The target is a DUF424 domain-containing protein from Thermoproteota: MQEPLVYMKVFEVNGEKLVAICDEEVLGARLKEDKITLYVDPNFYGERLVPLSVALEEAKTATLLNLVGENIVNAAVREGLVHPQAILRVQGVPHAQVIRMTW

The binder is a nanobody, and we start from this sequence: DVQLVESGGGLVQPGGSLRLSCAASGFTSLFKYMGWFRQAPGKEREFIGAIDGGGNLIYYADSEQGRFTISRDNSKNTLYLQMNSLRPEDTAVYYCAKLLNFVPEGFLDHWADYWGQGTLVTVSS

Predicted complex (target, then binder):
Amino acid sequence: MQEPLVYMKVFEVNGEKLVAICDEEVLGARLKEDKITLYVDPNFYGERLVPLSVALEEAKTATLLNLVGENIVNAAVREGLVHPQAILRVQGVPHAQVIRMTW
Amino acid sequence: DVQLVESGGGLVQPGGSLRLSCAASGFTSLFKYMGWFRQAPGKEREFIGAIDGGGNLIYYADSEQGRFTISRDNSKNTLYLQMNSLRPEDTAVYYCAKLLNFVPEGFLDHWADYWGQGTLVTVSS
Repeated sequence: MQEPLVYMKVFEVNGEKLVAICDEEVLGARLKEDKITLYVDPNFYGERLVPLSVALEEAKTATLLNLVGENIVNAAVREGLVHPQAILRVQGVPHAQVIRMTW
Repeated sequence: DVQLVESGGGLVQPGGSLRLSCAASGFTSLFKYMGWFRQAPGKEREFIGAIDGGGNLIYYADSEQGRFTISRDNSKNTLYLQMNSLRPEDTAVYYCAKLLNFVPEGFLDHWADYWGQGTLVTVSS
């Protein structure tokens, strides 16, 4: 298997399910560009390292997504989970946070 | 019911500092994109900045001059605005808001679905 690995953490509170996913290579990064800062906090993203396909299946059942990195964000766009206009880039690294009301 | 309550406003001298709080109830703000806004007398409401659910991504308006810092404490379900080097033109009612998760730069104030009542900050000698 040649698919990339991603970090994933699942939060479930009061019927909400947030899935936080970041590309393997960006965990712990502290990025700043103009008026935007992004910290890819290991405590928020860094629970499990899984294949991208596994993370995408988990994301399909989430009510909220928080995604960082080219691999996961591009895959989420291809799967229809993320609208491209919801993507903010910090030093080239994409971030998206999405509410999934229609999944 | 969703409620947002700002606090920490008051009278401060130029050059001073204030820390505003926004307490959320009726929902867990941990997963929500939140923002700070202000409205000076006779002016339109102005976007200050926004923060994602985890506190990982923080975004400030282009007009922001590096004097304000947004943070959150998800264990207290509370959003903060640290304001330093305050000036008389910072006098305004400050609002927090729960935001929708899709906002290109410059559009955040159009995507708020819940607003607090505001807290007054007056900067004068």

Let's look at the site, numbering each chain sequentially rather than by antibody convention. CDR2 and the adjoining framework pair their backbone with target K35, T37 and Y39, while binder L57 and F31 each rest on a largely hydrophobic patch. Every structure and binding effect here is computed, not measured.

## Mutant 1: F31R+I58M

Binder F31 lies against target F11, V13, E16, L18 and L64, and binder I58 pairs its backbone with target T37. With both edits, predicted binding is weaker, so we keep the parent sequence. The mutant cannot be placed reliably, but arginine is probably a poor match for that greasy patch.

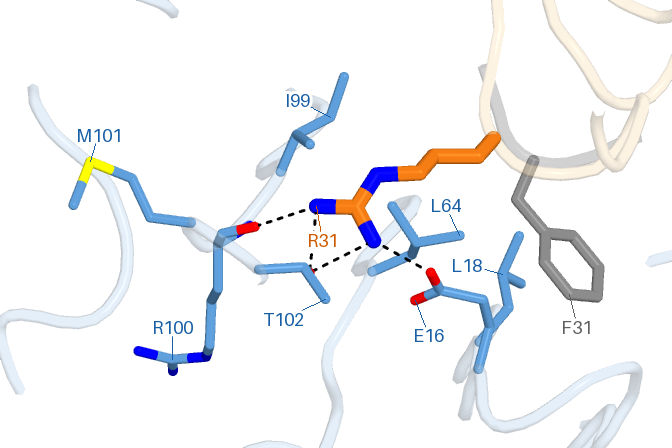
F31R near target E16, L18 and L64, with the old side chain gray, the new one orange and target residues blue. Only one of the repeated predictions is pictured each time, with dashes for its possible hydrogen bonds; some don't hold up in repeat predictions, and the text doesn't count them.

## Mutant 2: Y33F+G53D+N56S+L57I

Binder Y33 grazes target Q97, to which the binder's G53 backbone hydrogen-bonds. Binder N56 bonds to the backbone of target Y39 and leans on F44 and Y45, while binder L57 sits among target I36, L38, L88 and H95. Predicted affinity falls sharply. No dependable pose emerges; disturbing the well-connected positions 56 and 57 is one plausible cause.

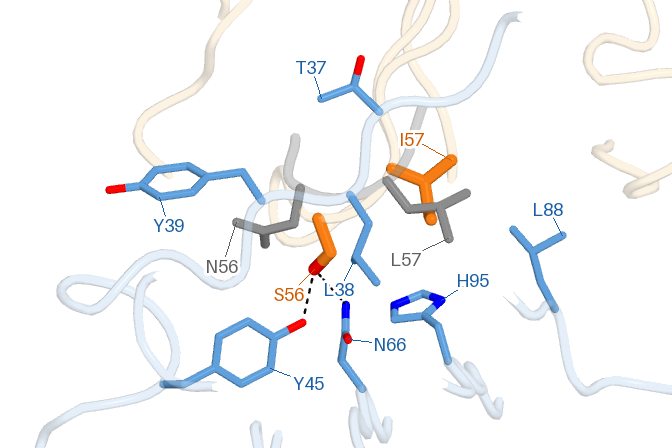
N56S+L57I with target L38, Y39, Y45, L88 and H95.

## Mutant 3: D52S+N56P+L57V+Y59H

Besides N56 and L57, we change D52, which hydrogen-bonds to target N66 and H95, and Y59, which touches target I36. The modelled interface deteriorates badly, leaving the pose uncertain. Proline has no backbone NH to donate, so it may disrupt the strand pairing, though any of these edits could contribute.

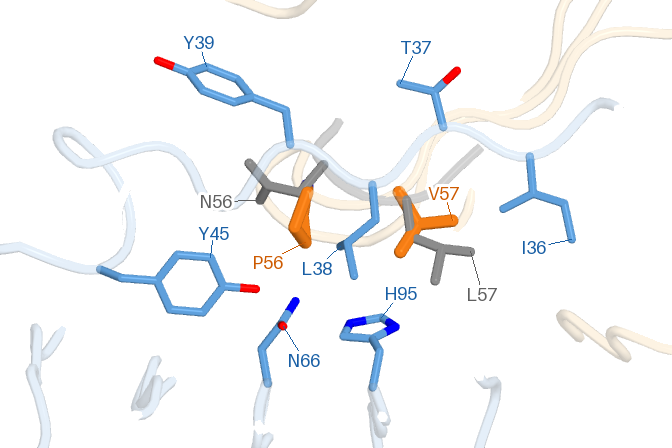
N56P+L57V beside the target strand from I36 to Y39.

## Mutant 4: G53N+N56M+N101W

In the parent sequence, G53 bonds to target Q97 and N56 to target Y39, while N101 in CDR3 has no lasting partner. This combination is expected to reduce affinity. We get no trustworthy contacts, but methionine lacks asparagine's hydrogen-bonding amide, which may matter at position 56.

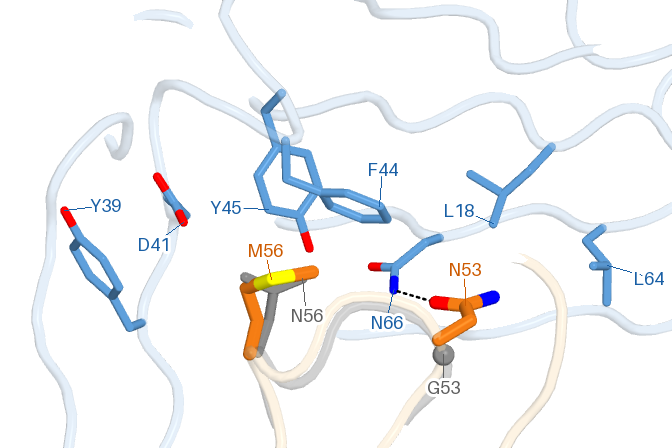
G53N+N56M among target Y39, F44, Y45, L64 and N66.

## Mutant 5: F31K+I58R+F102L

We return to F31 on its hydrophobic patch and I58 beside target T37, and also edit F102, which makes no consistent contact. Predicted binding is much weaker. The geometry is unresolved, but as in mutant 1, a charge at position 31 is a reasonable suspect.

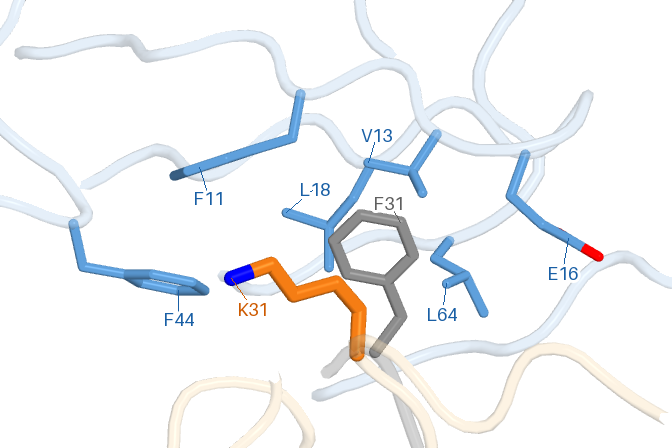
F31K with target F11, V13, L18 and L64.

## Mutant 6: T28I+N101G

Binder T28 hydrogen-bonds to target N14, and binder N101 holds nothing steadily. Predicted affinity rises, and this becomes the parent sequence.

Neither new residue settles against the target, so direct contacts don't explain the gain. Elsewhere, binder K32 now meets target L64 and I99, binder Y59 reaches target K35, and binder F31 leaves target E16. Perhaps the loops sit differently.

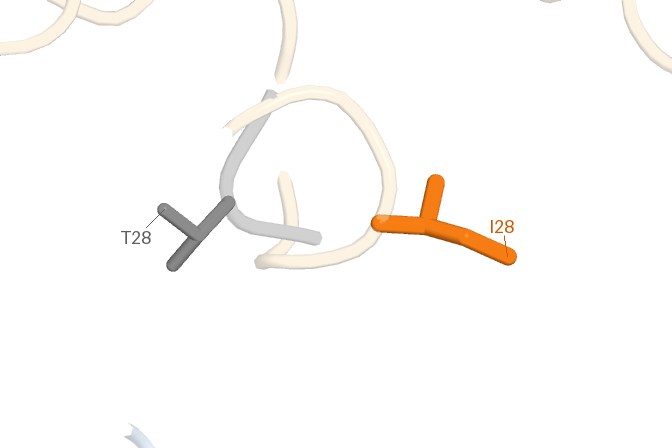
T28I, with no target residue close enough to be drawn.

## Mutant 7: D52N+L57K+V103I

Here D52 bonds to target N66 and H95, binder L57 rests on target I36, L88 and H95, and binder V103 brushes target Q85. The edits are predicted to be very harmful. Without a credible pose we can only infer why: burying lysine's charge among hydrophobic neighbours should be costly.

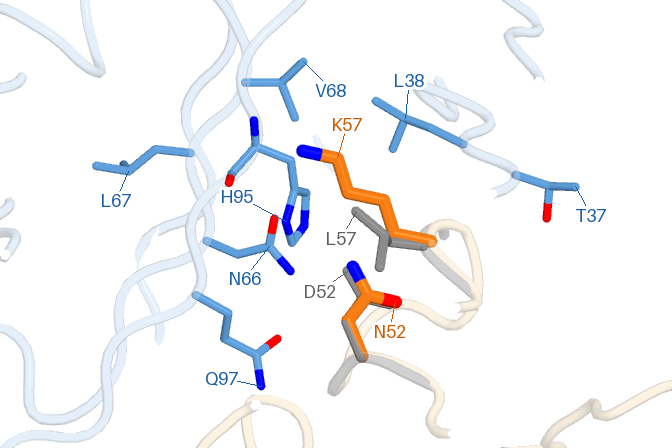
D52N+L57K laid onto the parent's pose, near target L38, N66 and H95.

## Mutant 8: F27L+N56P

Binder F27 touches target V13 and N14, and binder N56 still holds target Y39. Predicted affinity drops steeply. The mutant's placement is unclear, but proline again removes both the side-chain amide and the backbone NH, probably loosening the strand pairing.

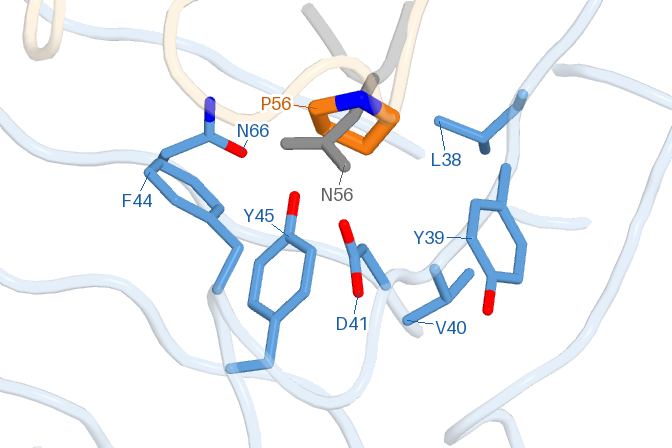
N56P beside target Y39, F44 and Y45.

## Mutant 9: K32M+G54N+Y59V

Binder K32 lies on target L64 and I99, binder G54 skims target F44, N66 and Q97, and binder Y59 covers target K35 and I36. The modelled interface improves, and we carry all three edits forward.

The pose shifts. Now N54 presses on target F44 and V59 keeps target I36, while M32 has no steady partner. Binder D52 trades target N66 and H95 for Q97, binder F31 regains target E16, and binder Y60 leans on target K35. The new packing may help, but we cannot separate it from the shift.

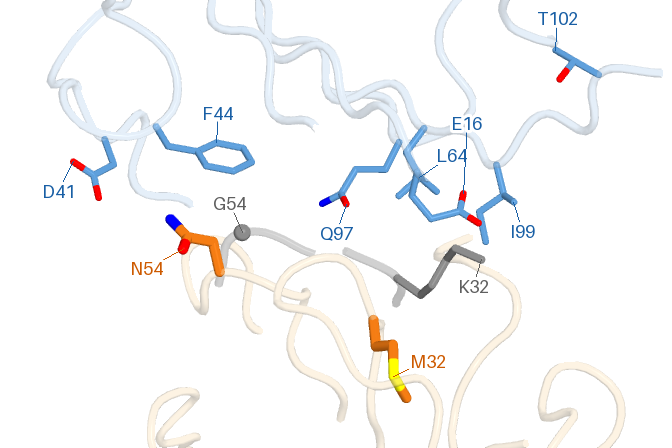
K32M+G54N with target F44, L64, Q97 and I99.

## Mutant 10: L30I+Y33F+L57D+F102R

Binder Y33 now hydrogen-bonds to target Q97, and binder L57 nestles against target L38, L88 and H95. Binder L30 only grazes target F44, as binder F102 does target A86 and Q97. Far weaker binding is predicted, with no well-defined pose. Aspartate in leucine's hydrophobic seat is a likely cause, and losing the hydroxyl at 33 may add to it.

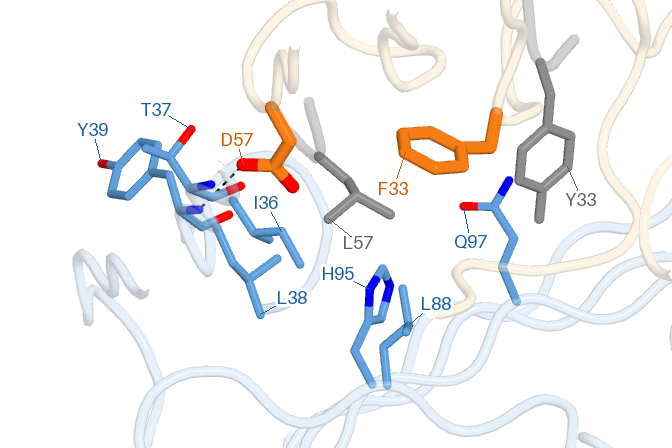
Y33F+L57D near target L38, L88, H95 and Q97.

## Mutant 11: L30S+N56S

Two serines replace L30, at the edge of target F44, and N56, backbone-paired with target Y39. This is expected to reduce affinity greatly. The new contacts are unknown. Serine could in principle keep the backbone bond, so asparagine's side chain may be supporting the loop's shape.

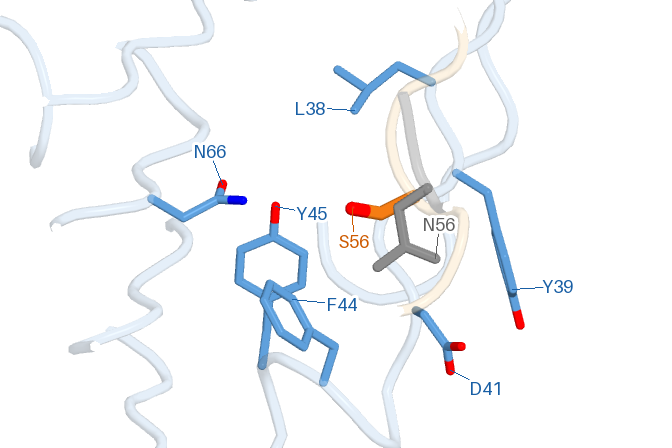
N56S with target Y39, F44, Y45 and N66.

## Mutant 12: N56S+L108S

The same edit beside target Y39 now comes with one at binder L108, which has no regular target contact. Once more predicted affinity falls a long way, and the pose is indefinite. The shared N56S is the natural suspect, although it is never tested alone.

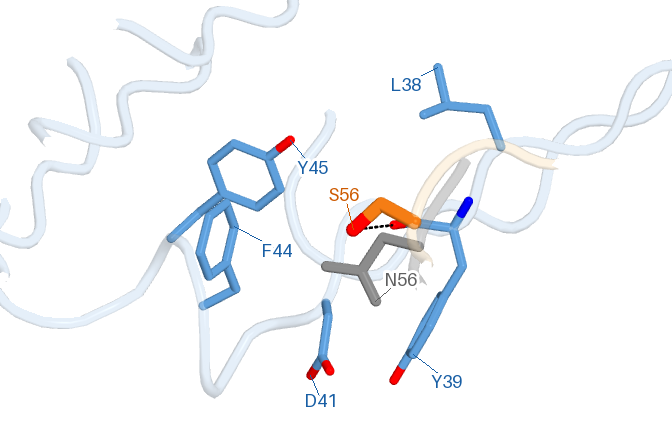
N56S beside target L38, Y39, D41 and F44.

## Mutant 13: N54R+I58T

Binder N54 touches target F44, and binder I58 pairs with target T37. Predicted binding is much weaker.

Yet R54 still touches target F44, and T58 keeps the pairing and adds a hydrogen bond to target T37. Binder M32 even gains target L64 and I99. However, binder F31 loses target E16, and binder D52 loses target Q97. These contacts don't clearly explain so large a fall; an added hydrogen bond guarantees nothing.

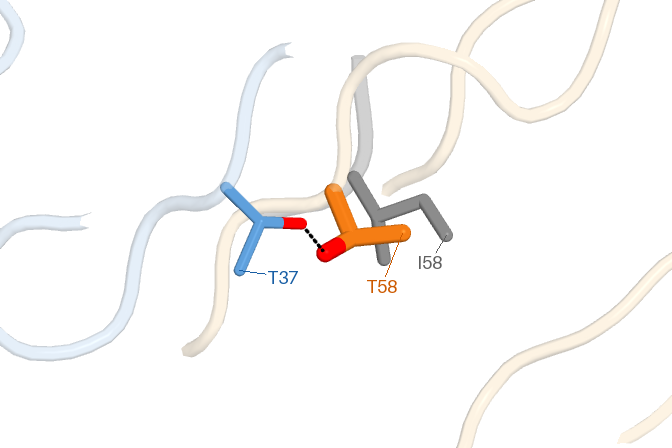
I58T next to target T37.

## Mutant 14: F27S+D52H

In the parent sequence, F27 rests on target E16 and D52 bonds to target Q97. Changing both is predicted to be strongly harmful. No reliable structure results; histidine may fit poorly at 52, or CDR1 may need the aromatic ring at 27.

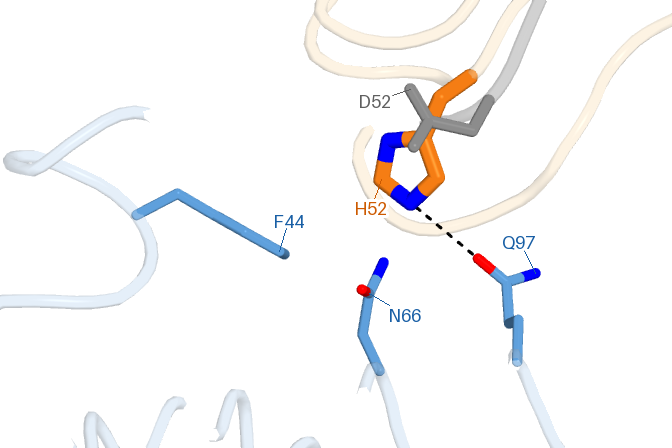
D52H near target F44, N66 and Q97.

## Mutant 15: Y33N+G53N+F102P+V103R

Binder Y33 bonds to and lies against target Q97, and binder F102 just reaches target A86 and Q97. Binder G53 and V103 have no persistent partners. Predicted affinity rises sharply, and all four edits enter the parent sequence.

The smaller N33 keeps the bond to target Q97. N53 touches target L64 and hydrogen-bonds to target N66 and Q97. In CDR3, P102 rests on target Q97, while R103 bonds to the backbone of target Q85 and lies along target L88. Binder I28, L30 and F31 gain target N14, L18 and K17 respectively, though binder D52 releases target Q97.

Amides both donate and accept hydrogen bonds, which probably suits this polar centre, and arginine has the length to reach further across the surface. No single edit earns the credit: remember that G53N also appears in mutant 4, with different companions and the opposite outcome.

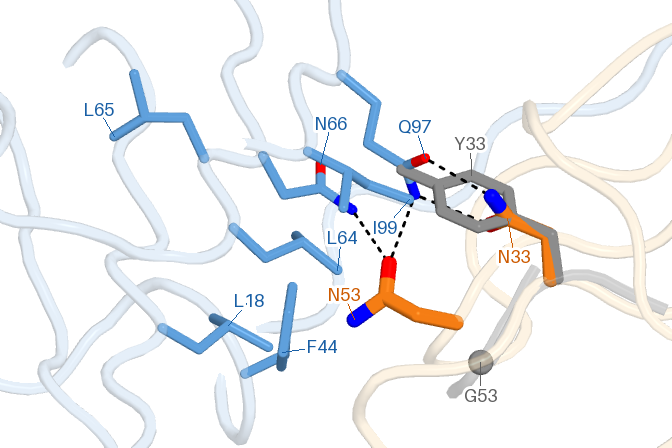
Y33N+G53N with target L64, N66 and Q97.

## Mutant 16: N56Y+L57I

Binder N56 bonds to target Y39 and touches Y45, while binder L57 fits against target L38, L88 and H95. The modelled interface deteriorates severely, so the parent sequence stays. The pose is in doubt, but bulky tyrosine and beta-branched isoleucine may both fit badly along the target strand.

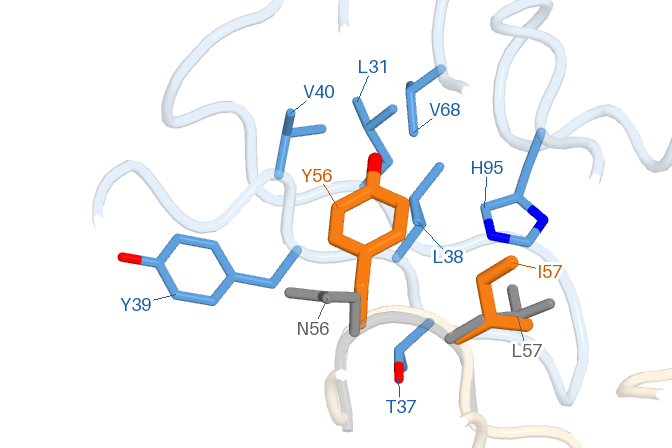
N56Y+L57I laid onto the parent's pose, near target T37, L38, Y39 and H95.

## What this target wants

The best design overall is mutant 15, with far stronger predicted binding than the start. It carries T28I+K32M+Y33N+G53N+G54N+Y59V+N101G+F102P+V103R.

Here is its sequence: DVQLVESGGGLVQPGGSLRLSCAASGFISLFMNMGWFRQAPGKEREFIGAIDNNGNLIVYADSEQGRFTISRDNSKNTLYLQMNSLRPEDTAVYYCAKLLGPRPEGFLDHWADYWGQGTLVTVSS

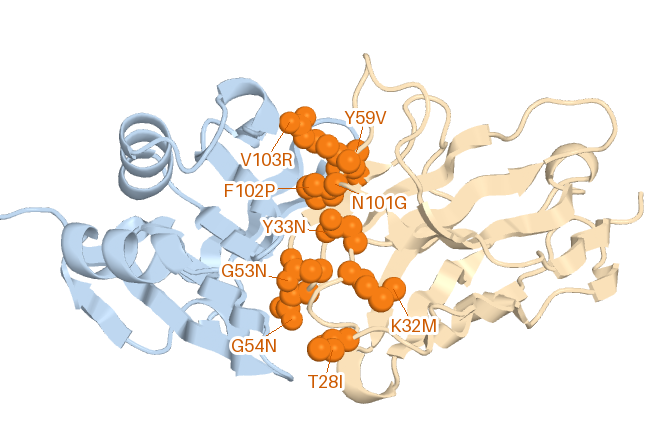
The final complex, with the target pale blue, the binder pale orange and side chains that differ from the start as orange spheres.

Because the edits always come in groups, our lessons for single positions are inferences. The predictions favor a binder whose backbone at 56, 58 and 60 pairs with target Y39, T37 and K35, with asparagine at 56, isoleucine at 58, and leucine at 57 against target L38, L88 and H95. In CDR1, they favor hydrophobic I28, L30 and F31 over the patch around target F11, V13, L18 and L64.

At the centre, they favor compact polar side chains, binder N33, D52 and N53, facing target N66 and Q97, with binder N54 against target F44. From CDR3, P102 and R103 extend the interface across target Q97, Q85 and L88.

What should we avoid? Charges at binder 31 or 57, and every replacement tried at 27, 52, 56, 57 or 58, come with weaker predicted binding. The predicted gains come from keeping those residues and reshaping the loops around them.